The nanobody studied here covers a patch of the toxin YoeB, from the Microgenomates group, formed mainly by the toxin's N-terminus, the strand that follows it and the neighboring helical surface. Nothing was tested at the bench: all structures and all effects on binding are a model's predictions.

Target sequence: MITLVRSQRFENERKKFVKNSPQRAENLIKSLQRFVGNPRHPGLHIEKLQGSKIWTIRIDLGNRIFFLWINQTTALLIDIGQHDKYRQY

Starting nanobody: DVQLVESGGGLVQPGGSLRLSCAASGRTSDIFAMGWFRQAPGKEREFIGAIDVDLGILYYAVSEKGRFTISRDNSKNTLYLQMNSLRPEDTAVYYCAAMREGPPVSIARHYDYWGQGTLVTVSS

Backbone model:
Amino acid sequence: MITLVRSQRFENERKKFVKNSPQRAENLIKSLQRFVGNPRHPGLHIEKLQGSKIWTIRIDLGNRIFFLWINQTTALLIDIGQHDKYRQY
Amino acid sequence: DVQLVESGGGLVQPGGSLRLSCAASGRTSDIFAMGWFRQAPGKEREFIGAIDVDLGILYYAVSEKGRFTISRDNSKNTLYLQMNSLRPEDTAVYYCAAMREGPPVSIARHYDYWGQGTLVTVSS
């Protein structure tokens, strides 16, 4: 079981991401639920950003959850947005 | 403040099932997560699982994976614990708890509100 810690930035971006979009809300929850249960699930498309401590989880074609590992079982969710947002990291 | 009332405990045969309920009342709008814990005699309180109220993300202790299911009735502020394939080792007082803020959801001291507990006895 992976435990999620949600940063304030993640919370702010999540609210924007799901605003007026039940489909985005559903997809986000599916991705997080899958990650909590099995972080090695291939459908997550988890990637570590080159030269960074930041990892991404795929929500859909264009959108990613950005996170850091605090320890082996705890992930800090730091951001959500389009996949090219990694350039800020 | 928040009040939590557990129900559904009792005596059950090994291999049996029980469904526990936890009704939340009071200022429930501030609740971040709700969870289930248990405490067997002479042991520390053990995390079973929790739900993030806003997102509905479910967390389960590794030891309970596959036998126990947590769900929540959003309209009734009621948390459920469905327990299947019960074993004598599951005999304990089961507690519902709620936290206003903060993760991690697996750590008892982070929970602000606790029910009085409901006893589950699996035949010894």
């Amino acid at each position: 079981m992976i435990t999620l810690v949600r940063s304030q930035r993640f919370e702010n971006e999540r609210k924007k991401f799901v605003k007026n979009s039940p489909q985005r809300a559903e997809n986000l929850i599916k991705s997080l639920q899958r990650f909590v249960g099995n972080p090695r699930h291939p459908g997550l498309h988890i990637e570590k950003l080159q030269g960074s401590k930041i990892w991404t989880i795929r929500i859909d074609l264009g959108n990613r959850i950005f996170f850091l590992w605090i320890n082996q079982t705890t992930a800090l969710l730091i951001d959500i947005g389009q996949h090219d947002k990694y350039r800020q990291y | 403040d928040v009040q939590l009332v557990e129900s559904g405990g009792g005596l059950v045969q090994p291999g049996g099932s029980l469904r526990l309920s936890c009704a939340a009342s009071g200022r429930t709008s501030d609740i971040f997560a709700m969870g289930w814990f248990r405490q067997a005699p002479g042991k520390e309180r053990e995390f079973i699982g929790a739900i993030d109220v806003d997102l509905g993300i479910l967390y389960y202790a590794v030891s309970e994976k596959g036998r126990f299911t947590i769900s929540r009735d959003n309209s009734k502020n009621t948390l459920y614990l469905q327990m299947n394939s019960l074993r004598p080792e599951d005999t304990a007082v089961y507690y519902c708890a709620a936290m206003r803020e903060g993760p991690p959801v697996s750590i008892a001291r982070h929970y602000d509100y606790w029910g009085q507990g409901t006893l589950v006895t699996v035949s010894s």

Residues are numbered sequentially along each chain, not by an antibody scheme. Mutations are always in the binder, and each variant is made from and compared with the template, the best design so far.

The first variant is Asp52→Glu + Gly102→Ser, in CDR2 and CDR3. The starting design cannot be placed reliably on the target, so the old contacts are unknown. The pair is predicted to be strongly beneficial and becomes the template. Glu52 forms a salt bridge with target Arg6, while Ser102 grazes target Leu4, Val5 and Arg6. The longer acid may reach the arginine more easily, although this comparison cannot separate the two mutations.

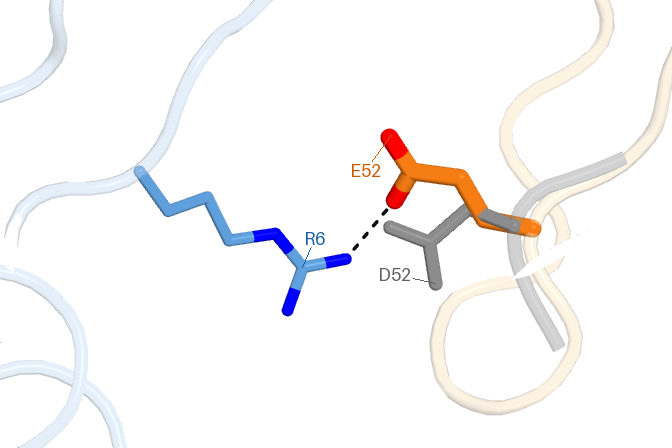
Asp52→Glu beside target Arg6, with the old side chain gray, the new one orange and the target blue. Dashes in these pictures mark polar contacts in a single prediction; the text goes by what most predictions agree on, which may be fewer bonds.

Ile57→Tyr changes a CDR2 residue that rests against the target's helical Ile29, Leu32 and Gln33. It ranks far worse, and the model no longer settles on a binding mode. This largely aliphatic patch probably lacks room for an aromatic ring.

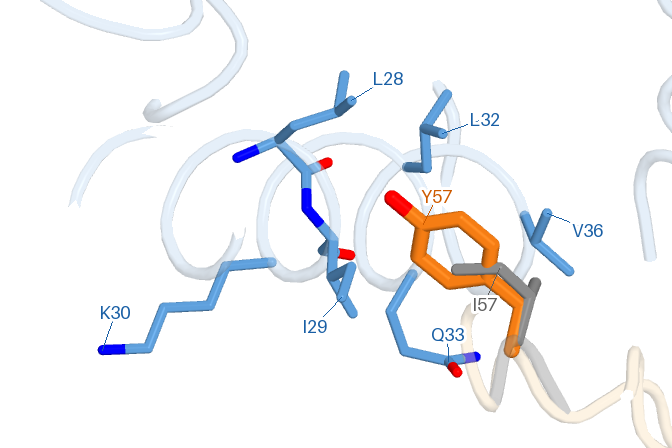
Ile57→Tyr, overlaid on the template's pose, near target Ile29, Leu32 and Gln33.

Leu55→Tyr + Tyr59→Ile alters two CDR2 contacts: Leu55 lies against target Arg6, Arg14 and Ile29, and Tyr59 covers target Met1, Thr3 and Val36. The predicted effect is strongly negative, with no dependable complex. Crowding at 55, loss of the broad ring at 59, or both could be responsible.

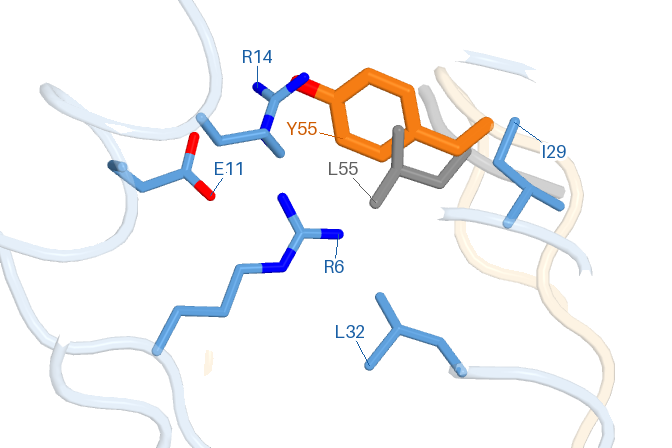
Leu55→Tyr, overlaid on the template's pose, near target Arg6, Arg14 and Ile29.

In CDR1, Phe32→Leu replaces a ring that leans on target Arg6. By the model, this variant is far less likely to bind, and its placement is uncertain. A flat aromatic face often pairs well with arginine, and branched leucine is presumably a poor substitute.

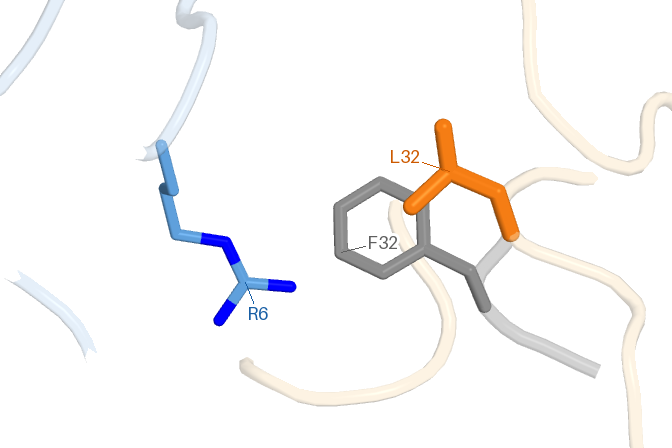
Phe32→Leu beside target Arg6.

Ile57→Trp + Ser106→Gln changes the contact with target Ile29, Leu32 and Gln33, along with a CDR3 serine that brushes target Met1 and Thr3. The combination is computed to be highly unfavorable and yields no trustworthy pose. Excess bulk at 57 would agree with the tyrosine result, but Gln106 may contribute.

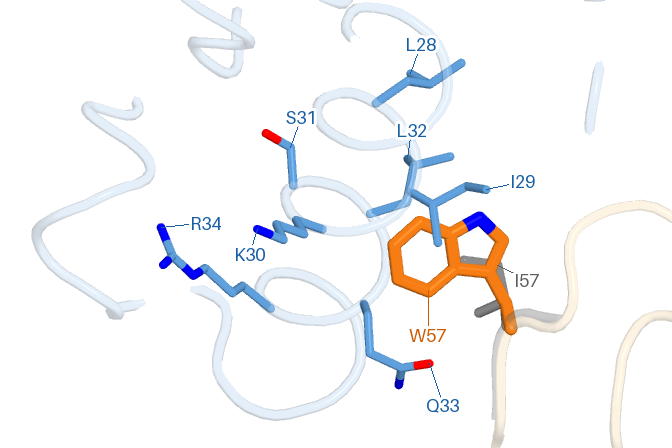
Ile57→Trp, overlaid on the template's pose, near target Ile29, Leu32 and Gln33.

Leu55→Glu puts an acid where leucine meets target Arg6, Arg14 and Ile29. It is predicted to be strongly deleterious, leaving the interface unresolved. Although two arginines are close, their aliphatic stems and the isoleucine probably make this a nonpolar site, where burying a carboxylate is costly.

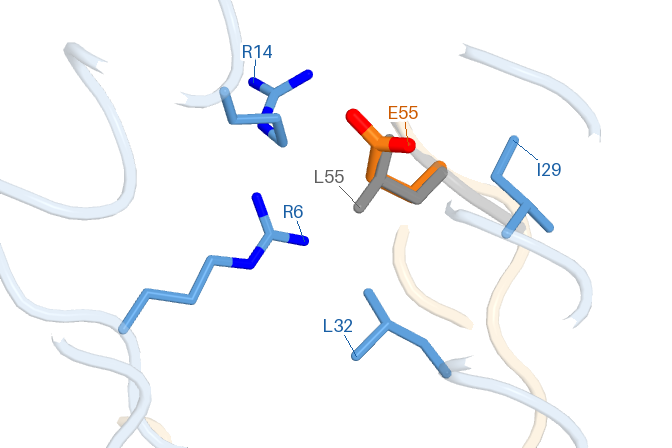
Leu55→Glu, overlaid on the template's pose, near target Arg6, Arg14 and Ile29.

Ser106→Asn changes only the serine at the edge of target Met1 and Thr3. It ranks far better and is carried forward. Asn106 now sits against target Met1, which suggests that a slightly larger side chain closes a gap at the N-terminus.

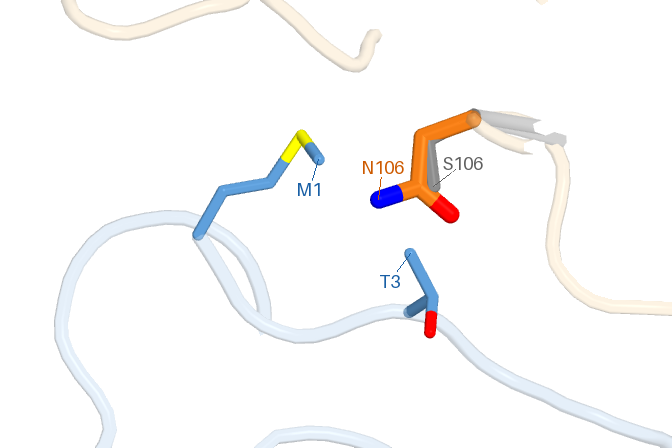
Ser106→Asn beside target Met1 and Thr3.

Leu55→Asn + Ser102→Asp replaces the leucine among target Arg6, Arg14 and Ile29, and a serine that in this template hydrogen-bonds to the backbone of target Arg6. The predicted effect is large and negative, and no reliable pose emerges. Lost nonpolar contact, a disturbed hydrogen bond, or both may be the cause.

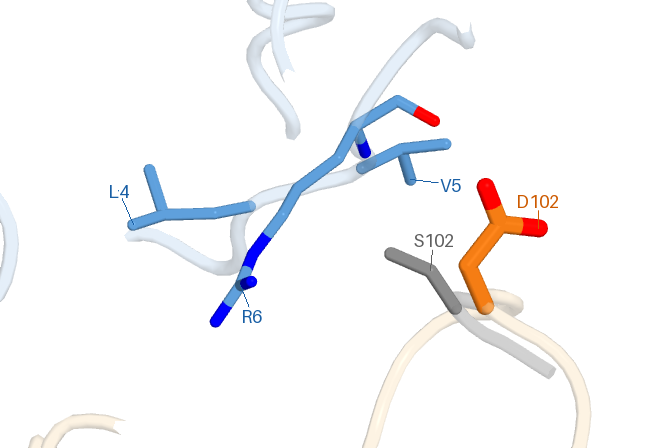
Ser102→Asp, overlaid on the template's pose, near target Leu4, Val5 and Arg6.

Pro103→Gly removes a CDR3 ring that only skims target Leu4 and Val5. The mutation is computed to be favorable and joins the template. Gly103 makes equally little contact, but its neighbor Ser102 now presses against target Arg6. A freer backbone may let the loop settle onto the target strand.

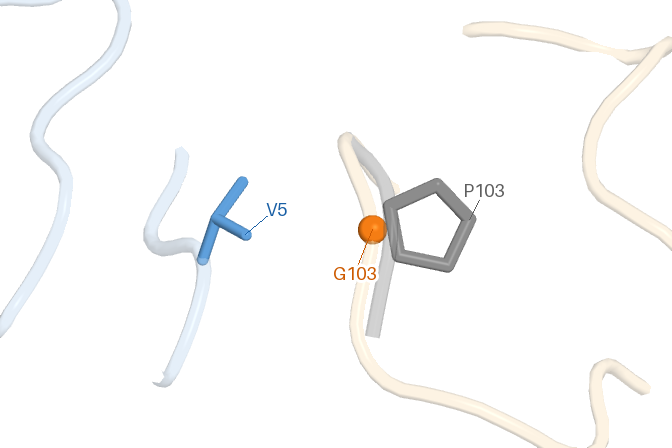
Pro103→Gly beside target Val5.

Glu52→Asp shortens the acid paired with target Arg6, restoring the starting residue. The variant ranks worse. Asp52 keeps the salt bridge, but binder Asp54 loses its bridges to target Arg6 and Arg14, and binder Leu55 loses contact with target Ile29. Glutamate's extra methylene seems to set a spacing that suits the rest of CDR2.

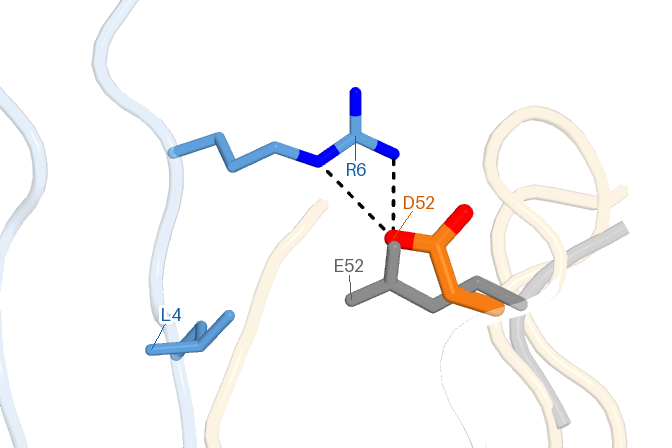
Glu52→Asp beside target Leu4 and Arg6.

Leu58→Arg + His110→Phe changes a CDR2 residue whose backbone hydrogen-bonds to target Gln33, and a CDR3 residue with no consistent target contact. The pair is predicted to be neutral and is not kept. Arg58 preserves the bond, plausibly because it needs only the main chain, and Phe110 stays unengaged. Binder Tyr59 and Asn106 gain contacts with target Leu4 and Thr3, respectively, to no evident benefit.

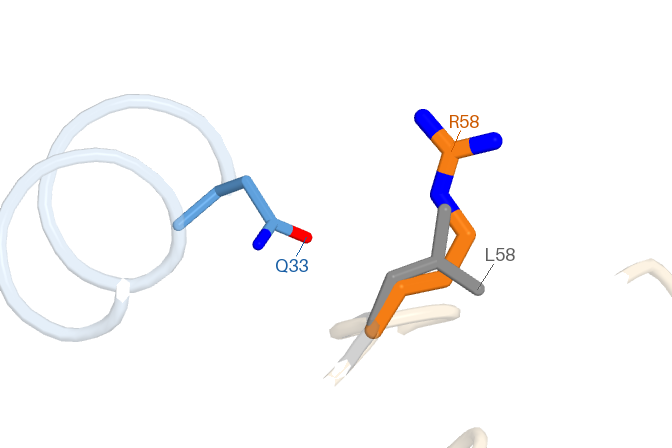
Leu58→Arg beside target Gln33.

Glu52→Trp + Tyr59→Phe replaces the acid bridging to target Arg6 and removes the hydroxyl from the ring over target Met1, Thr3 and Val36. Binding is far less likely, by the model. Trp52 lies against target Leu4 and Arg6, and Phe59 keeps the tyrosine's partners and adds target Leu4. Binder Val62 and Asn106 also gain contacts. However, the salt bridge is gone, as is the packing of binder Leu55 against target Ile29 and of binder Ser102 against target Arg6. The added contact apparently cannot repay these losses, though neither mutation is tested alone.

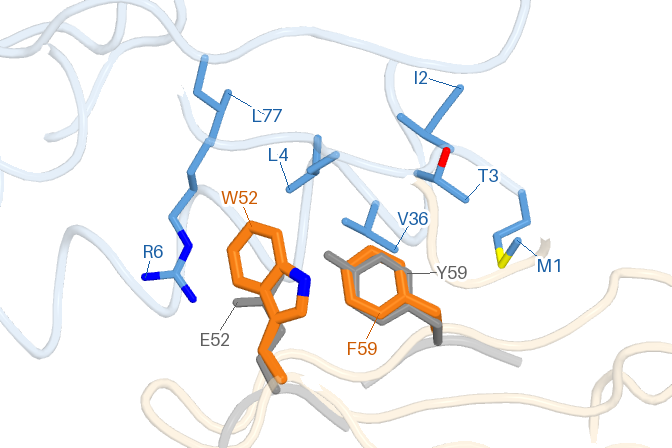
Glu52→Trp + Tyr59→Phe among target Met1, Thr3, Leu4, Arg6 and Val36.

Leu55→Ala + Leu58→Trp trims the side chain touching target Arg6, Arg14 and Ile29 and enlarges the residue whose backbone bonds to target Gln33. This ranks far worse, with no well-defined complex. A cavity at 55 is a likely cause, although the tryptophan may also interfere.

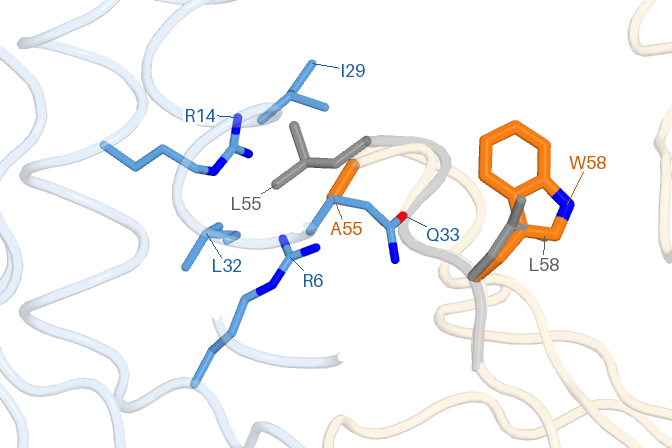
Leu55→Ala + Leu58→Trp, overlaid on the template's pose, near target Arg6, Arg14, Ile29 and Gln33.

Gly103→Trp + Pro104→Val alters the glycine that skims target Leu4 and Val5 and the proline resting on that valine. The predicted effect is neutral, so the template stands. Trp103 remains peripheral, Val104 contacts target Thr3 instead, and binder Tyr59 picks up target Leu4. This stretch of CDR3 appears to accept more than one arrangement, so glycine's flexibility is not essential.

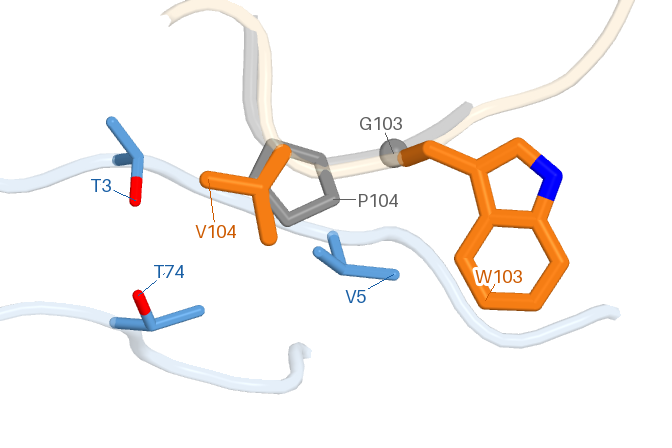
Gly103→Trp + Pro104→Val near target Thr3, Val5 and Thr74.

Leu55→Glu recurs on the template that now carries Gly103 and Asn106, where the leucine still meets target Arg6, Arg14 and Ile29. It is again computed to be highly unfavorable, with no reliable placement. The CDR3 changes evidently do not offset a charge here.

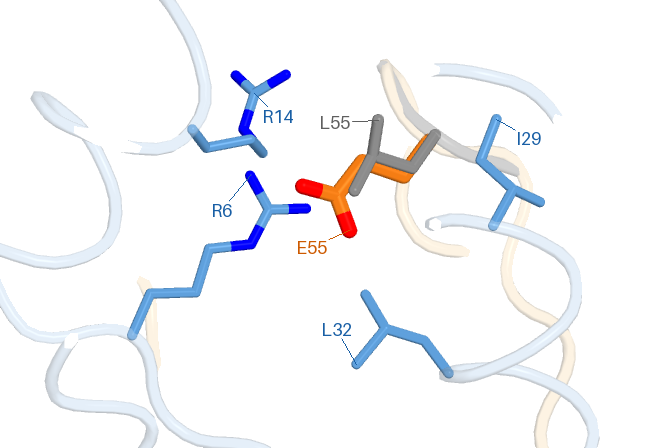
Leu55→Glu, overlaid on the current template's pose, near target Arg6, Arg14 and Ile29.

Ser29→Phe enlarges a CDR1 residue that has no lasting contact with the target. It ranks about the same and is not retained. Phe29 finds no steady partner either, probably because it lies outside the interface.

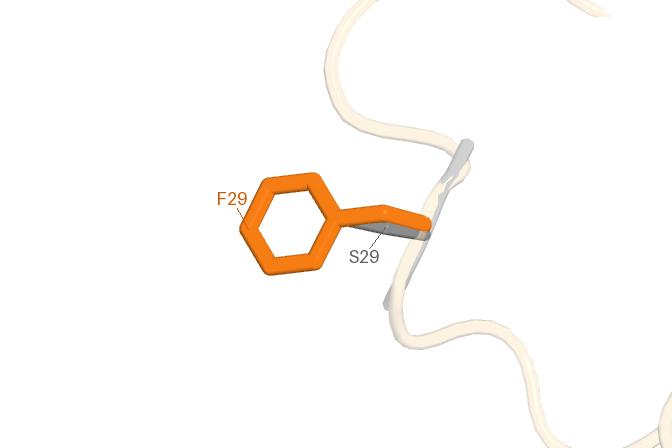
Ser29→Phe, with no target residue close enough to be drawn.

Leu55→Asp places a short acid at the leucine's site among target Arg6, Arg14 and Ile29. The mutation is predicted to be strongly deleterious, and the pose becomes uncertain. Aspartate resembles leucine in branching and roughly in size, which points to the importance of nonpolar character.

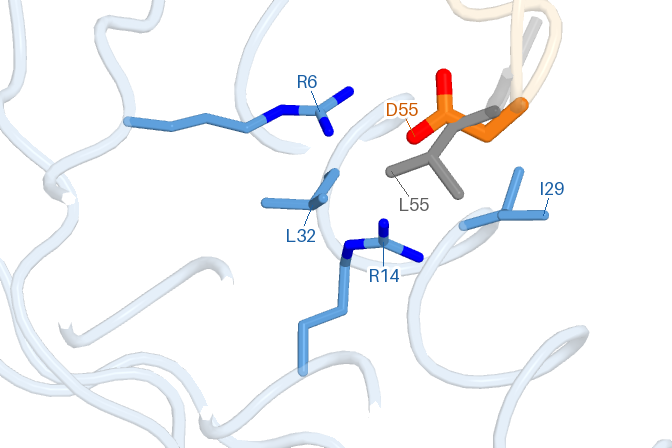
Leu55→Asp, overlaid on the template's pose, near target Arg6, Arg14 and Ile29.

The best design of the series carries Asp52→Glu + Gly102→Ser + Pro103→Gly + Ser106→Asn. It ranks far better than the start, and its interface is predicted with confidence.

Final nanobody: DVQLVESGGGLVQPGGSLRLSCAASGRTSDIFAMGWFRQAPGKEREFIGAIEVDLGILYYAVSEKGRFTISRDNSKNTLYLQMNSLRPEDTAVYYCAAMRESGPVNIARHYDYWGQGTLVTVSS

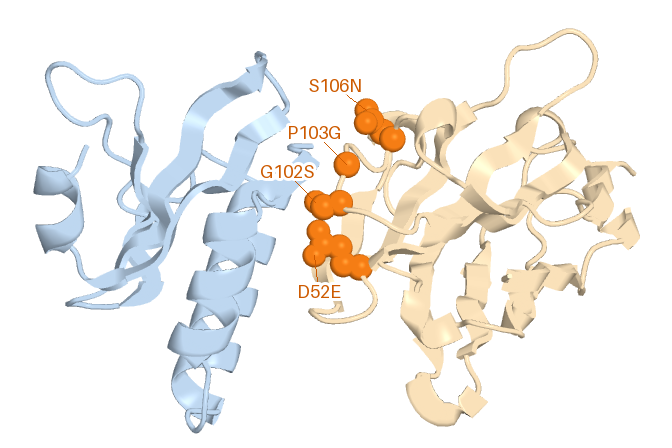
The final complex, with the target pale blue, the binder pale orange and the side chains that differ from the start as orange spheres.

The predictions favor a binder that surrounds target Arg6, using an aromatic ring at 32, glutamate rather than aspartate at 52, and a serine at 102 that bonds to the arginine's backbone. Binder Asp54, never varied here, bridges to target Arg6 and Arg14, though it lies near the like charge of target Glu11. Against the helical surface, they favor medium-sized aliphatic side chains, Leu55 and Ile57, with the backbone at 58 bonding to target Gln33. The target's N-terminus is covered by binder Tyr59, Asn106 and framework Phe47, with asparagine clearly preferred to serine at 106. Along the target strand, glycine at binder position 103 ranks above proline, although 103 and 104 tolerate joint replacement.

The changes to avoid are aromatic bulk at 57, loss of the ring at 32 and, probably, loss of the acid at 52. Leucine is best kept at 55: every variant that replaces it ranks far worse, even those that offer an acid to the neighboring target arginines.